Designing a minibinder against a rodent pentraxin

A lone phenylalanine stood out among the mostly polar loop residues of this site on a rodent member of the pentraxin family. Facing it was a helical minibinder of 69 residues. All the structures and binding outcomes that follow were computed, and none was measured in a laboratory.

The target sequence: MEKFLVGTLLLTILSEGLTQSDMRGKVFIFPQESATAYVSLSPQVRKPLQNFTLCLKAFTDLTRPFSLFSYSTPSQDNELLLFVNKVGEYMLYIGNVAVTFKGPQTPYAPIHVCVTWESASGIAEFWMDGKPMGRKGLRKGYSVGAQSKIILGQEQDSFGGRFDAKQSLVGEIWDVYLWDHVLPPKEMSDWCYSSNLLNWQALIHKEYGYVVTKPKLWA

The starting binder: QKLDNYDDYTPEEKKVYDVMKKADQTTGDEILKELAKIVIELYPKFTEERKEIFKDRVEYFKELLEELQ

Predicted starting complex, target first:
Amino acid sequence: MEKFLVGTLLLTILSEGLTQSDMRGKVFIFPQESATAYVSLSPQVRKPLQNFTLCLKAFTDLTRPFSLFSYSTPSQDNELLLFVNKVGEYMLYIGNVAVTFKGPQTPYAPIHVCVTWESASGIAEFWMDGKPMGRKGLRKGYSVGAQSKIILGQEQDSFGGRFDAKQSLVGEIWDVYLWDHVLPPKEMSDWCYSSNLLNWQALIHKEYGYVVTKPKLWA
Amino acid sequence: QKLDNYDDYTPEEKKVYDVMKKADQTTGDEILKELAKIVIELYPKFTEERKEIFKDRVEYFKELLEELQ
């Protein structure tokens, strides 16, 4: 079983021209507004999700809408989307249904965003800089699809494409983690992450267009 | 590119959409290959307008089928 799973992952990496690398201490920079710059991510295992935790860090001075994390499936363009609609307004989409959370956003400091969702209750949690920012409900009983395209820097208006430059990230993103379960509150305030779907320390990815990898500027 | 116009789809387009919904949740290689083949087989029967909308999805299934063989 383990040999089969490892062999399948390796074959996917090689056939798609993907890279697996330890991104600790590094960021992806999206230097300019663009409809062509993005990073494609592949999860270490593809499975339907009844529960998840998504965490990431970002820095931007944008005041317009932009995408932080875009996860599409063949039937759902916004299967899982973390989108900033305006300064301090964070939208979480699951299966094309959205809830909105309010949280701080400043052009002078990074943000650390975590969102969780549990299908059984429909409860989503929003966490900012290690502090709980609220709970809201959506898509009780739903399952997030396994056959995904995951993109940083752009919002998917199609499956893997049809980007809008006015929704693109201009700024930096790092420490992107995805778990197949809801993390307990203690781990939300702890900066030491180990995850089973997306892991910044073993990130399977490919860069397209004008994207630059650099050491992070923040501790 | 809107997939939420289901009622306006031809029978072949509806079939492909329904197959994609099932494929979203599918992880077994043999079942996924069968679903991909249905998508690829029916796509040529789409209207030209719908071909453009579904193009990215069909390319994904072609790549997926090649990868799994």

The binder's first helix lay along target P74 and S75 and reached toward S143 and Q147, while its third helix met P74 and that phenylalanine, F159. Each variant was made from the best design so far, called the template.

1. The first variant carried D56Y and R57F in the third helix. Binder D56 had hydrogen-bonded to target S158, while R57 had formed a salt bridge with D77, bonded to the P74 backbone and rested against P74 and F159. The result was a large predicted loss, with no reliable placement of the binder. Losing the arginine's polar contacts was a plausible cause, though D56Y may have contributed.

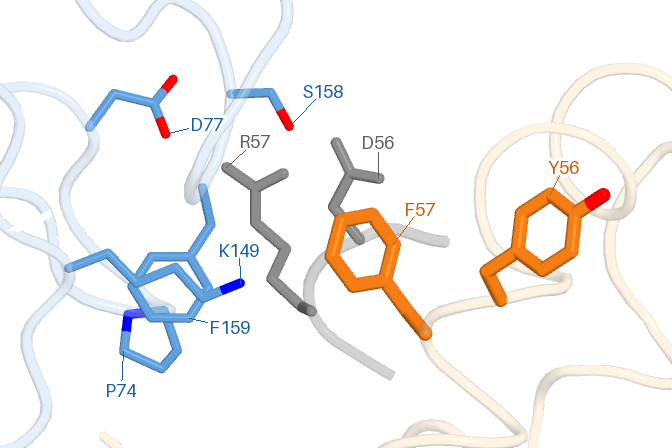
R57F and D56Y overlaid on the template's pose near target P74, D77, S158 and F159, with old side chains gray, new ones orange and target residues blue. The close-ups each come from a single predicted structure, whose polar contacts are dashed; the text follows the consensus of the predictions, so the two can differ.

2. K21E and L32A changed a first-helix lysine that had leaned on target S75 and a second-helix leucine that had touched target Q147. This variant was expected to be a much weaker binder. Its position was uncertain, so the charge reversal and the smaller side chain both remained suspects.

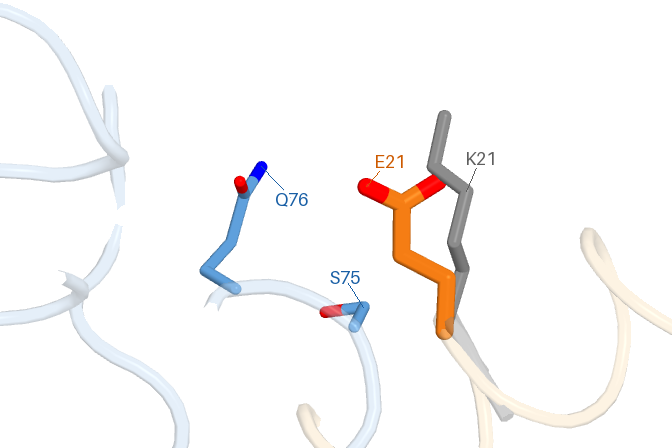
K21E beside target S75 and Q76.

3. Q1N and K2S altered the binder's N-terminal loop, where Q1 had rested on target R162 and K2 had lacked a steady partner. The pair was predicted to bind better and became the template. N1 now hydrogen-bonded to target Q76 and lay against D77, while S2 bonded to D77 through both backbone and side chain. These short polar residues apparently fitted well enough to outweigh a lost bond between binder D56 and target S158.

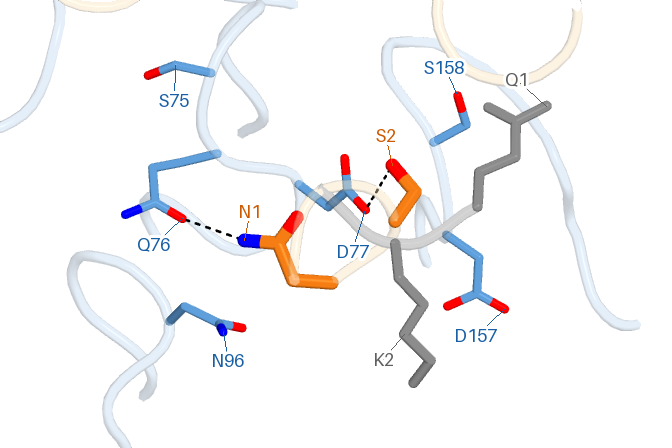
Q1N and K2S near target Q76 and D77, with the earlier binder overlaid on the variant's pose.

4. D24G and T26V came at the end of the first helix and in the following loop. Binder D24 had hydrogen-bonded to target T73 and S75 and, backbone to backbone, with A146 and Q147; the T26 backbone had also bonded to Q147. By the model, this variant was far less likely to bind. No dependable pose emerged, and either removing the aspartate or making the loop more hydrophobic could have been responsible.

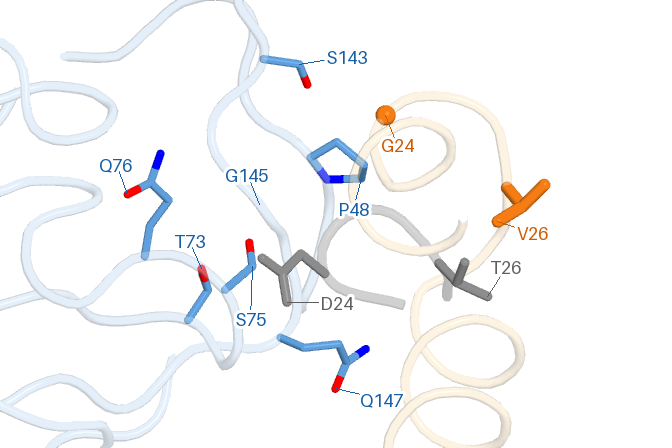
D24G and T26V overlaid on the template's pose near target T73, S75 and Q147.

5. N1Q and S2L replaced the terminal residues that had bonded to target Q76 and D77. The edits were predicted to destabilize the complex severely, leaving the binder's location unresolved. Leucine had no hydroxyl to offer D77, and the longer glutamine may have misplaced its amide.

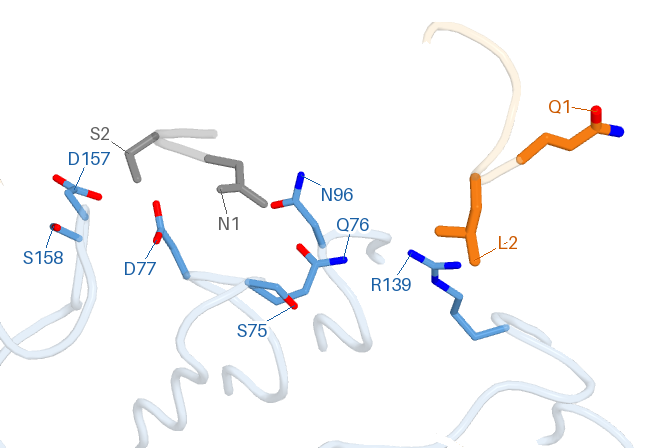
S2L and N1Q overlaid on the template's pose near target Q76, D77 and S158.

6. D24G was next paired with G28D. Binder D24 had bonded to target T73, S75, A146 and Q147, while loop residue G28 had made no lasting contact. A predicted gain followed, and both edits entered the template. G24 kept only the backbone bond to A146, and D28 found no steady partner. Binder Y17 gained a bond to the target S75 backbone and T27 settled against K47, while T26 and L32 loosened from Q147 and Q25 packed less on S143. Glycine may have let the helix reseat. The contrast with variant 4 suggested that T26V had hurt there or that G28D helped here.

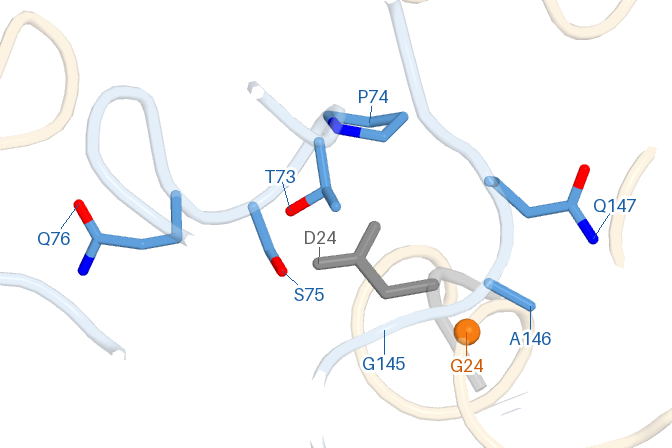
D24G beside target T73, S75, A146 and Q147.

7. A23L and Y60F changed a first-helix alanine that had grazed target Q147 and a third-helix tyrosine that had hydrogen-bonded to Q147 and lain against it and F159. Predicted binding was much worse. F60 touched P74, Q147 and F159 without the hydrogen bond, and L23 added no real contact. Target S75 also lost its bond to binder Y17 and its contact with K21. The missing hydroxyl or the bulkier leucine could have been the cause.

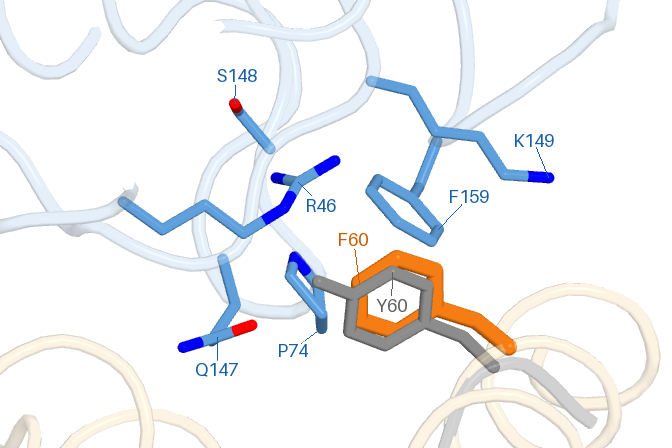
Y60F among target P74, Q147 and F159.

8. M20R and E67R replaced a first-helix methionine resting on target P74 and a third-helix glutamate close to the like charge of target E16. The model made binding far less likely and could not place the binder reliably. Any relief of repulsion was perhaps outweighed by putting a charge against the nonpolar proline ring.

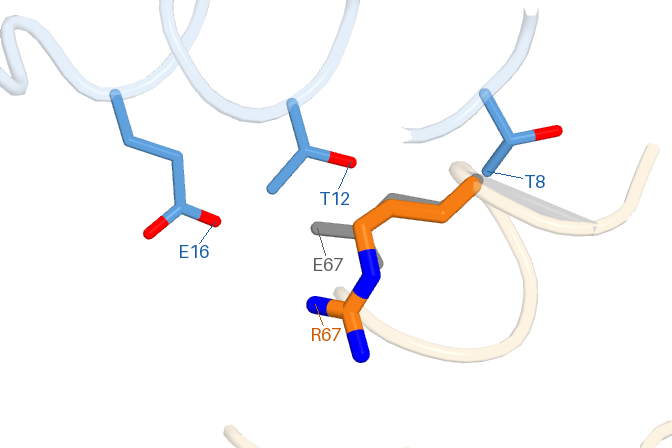
E67R overlaid on the template's pose near target T12 and E16.

9. S2Y and R57L changed two binder residues that had both engaged target D77 and S158, with R57 also contacting P74 and F159. A much weaker binder was expected, and its pose was uncertain. As in variants 1 and 5, taking polar partners away from D77 offered a likely explanation.

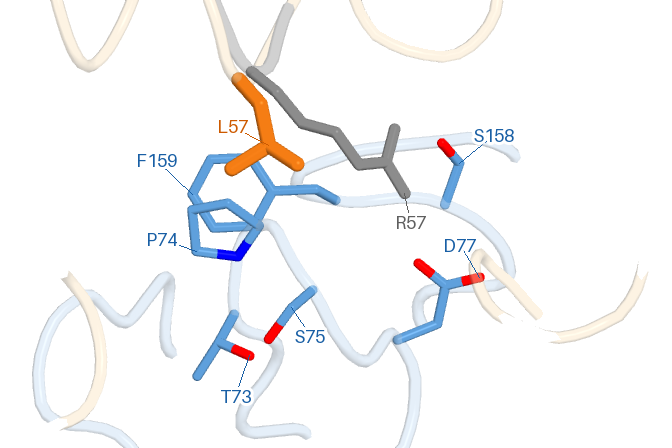
R57L overlaid on the template's pose near target P74, D77, S158 and F159.

10. L32M and Y60L edited a leucine that now only brushed target Q147 and the tyrosine that spanned Q147 and F159. The predicted loss was large, with no trustworthy pose. Leucine at position 60 supplied neither ring nor hydroxyl, which probably mattered, although L32M was not tested separately.

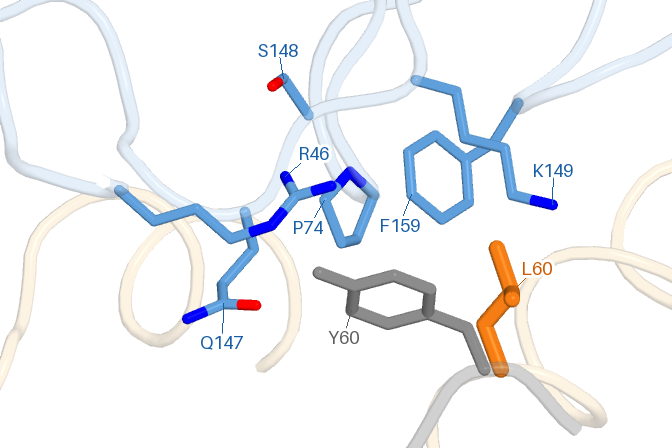
Y60L near target P74, Q147 and F159.

11. S2K and G24D restored two starting residues. Binder S2 had bonded to target D77 and touched S158, and G24 had bonded to the A146 backbone. The variant was predicted to bind worse. K2 scarcely reached D77, despite their opposite charges. D24 kept the A146 bond and added bonds to S75 and the Q147 backbone, and binder A23 also bonded to Q147. These additions seemingly failed to repay the loss of the serine's bonds, the Y17 bond to target S75 and the K21 contact there.

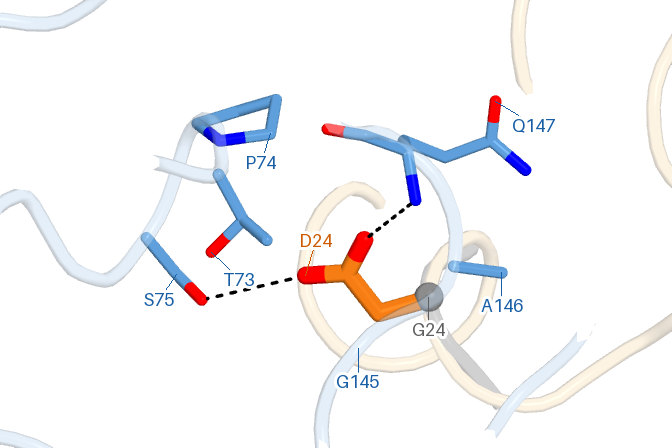
G24D beside target T73, S75, A146 and Q147.

12. A23L and L64Y enlarged residues in the first and third helices that had each skimmed target Q147. Together they were predicted to destabilize the complex greatly. Y64 lay against Q147 and L23 stayed marginal, while binder Y17 lost its bond to target S75 and T27 left K47. Extra bulk near Q147 may have nudged the first helix.

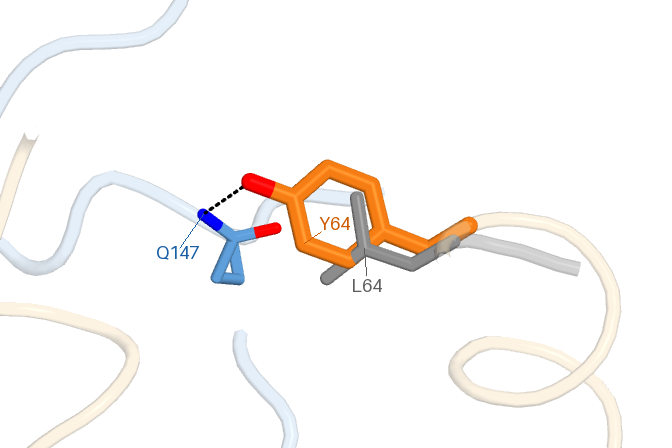
L64Y beside target Q147.

13. Q25F and Y60R replaced the glutamine ending the first helix, which had hydrogen-bonded to the backbone and side chain of target S143, and the tyrosine facing Q147 and F159. This variant was far less likely to bind, by the model, and had no settled placement. Phenylalanine could not reproduce the glutamine's bonds, and arginine was presumably a poor substitute for an aromatic ring.

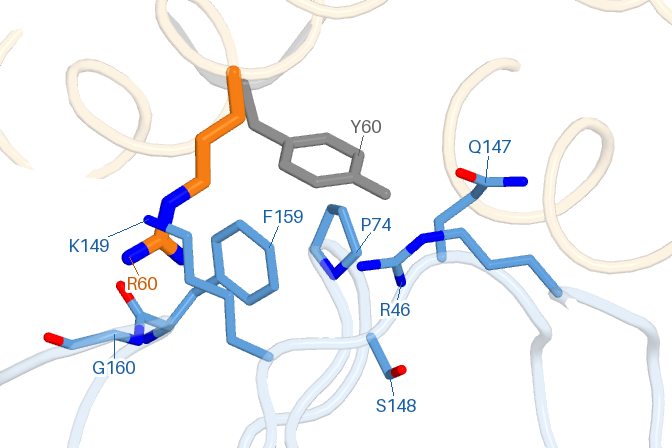
Y60R overlaid on the template's pose near target R46, Q147 and F159.

14. A23L and Q25E changed the alanine at the edge of target Q147 and the glutamine bonded to S143. The outcome was a large predicted loss. E25 gave up S143 and merely grazed target P48, L23 still hardly met Q147, and binder Y17 and K21 both left target S75. Glutamate's inability to donate a hydrogen bond may have mattered. However, every A23L variant lost the Y17 bond, so the leucine was also suspect.

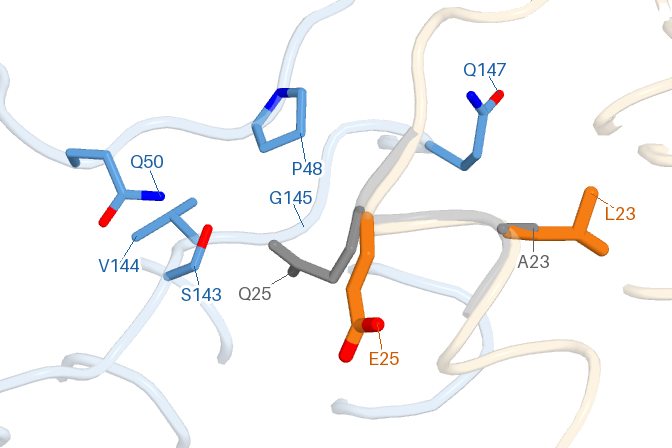
Q25E and A23L near target P48, S143 and Q147.

15. L32A and L64A shortened leucines in the second and third helices that had made only glancing contact with target Q147. The design was expected to be a far weaker binder. Neither alanine held a steady contact, the pose shifted, and binder R57 lost its bond to target S158, although E67 moved clear of E16. The leucines' slight contacts did not explain so large an effect; they may have supported the binder's own fold.

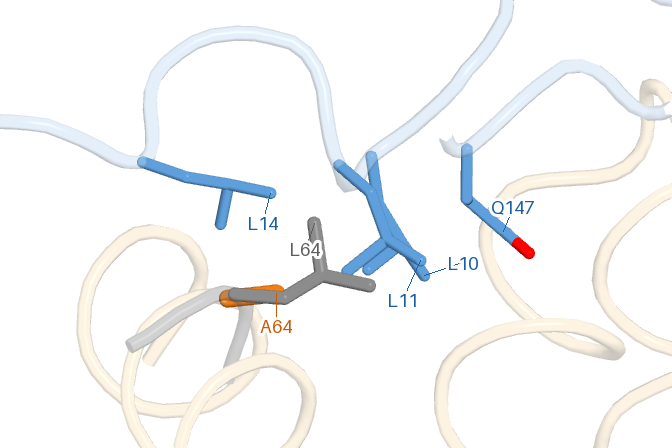
L64A with target L10, L11, L14 and Q147.

The best design overall was variant 6, which carried Q1N, K2S, D24G and G28D and was predicted to bind far better than the start.

Its sequence: NSLDNYDDYTPEEKKVYDVMKKAGQTTDDEILKELAKIVIELYPKFTEERKEIFKDRVEYFKELLEELQ

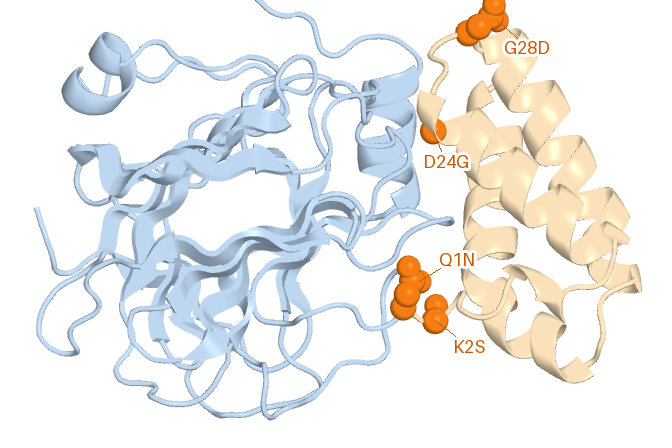
The whole final complex, with the target pale blue, the binder pale orange and side chains that differ from the start as orange spheres.

Because edits came in pairs, the preferences of single positions remained inferences. The predictions favored short polar residues at binder positions 1 and 2, facing target Q76 and D77. They favored arginine at 57, pairing with D77 while lying against P74 and F159; tyrosine at 60, with a ring for F159 and a hydroxyl for Q147; and glutamine at 25 for S143. Glycine at 24 was favored together with aspartate at 28, in a pose that kept binder Y17, M20 and K21 against target P74 and S75.

The predictions disfavored variants that put hydrophobic side chains in place of these hydrogen-bonding ones, added bulk at binder position 23, placed arginine at 20 or glutamate at 21, or trimmed the leucines at 32 and 64.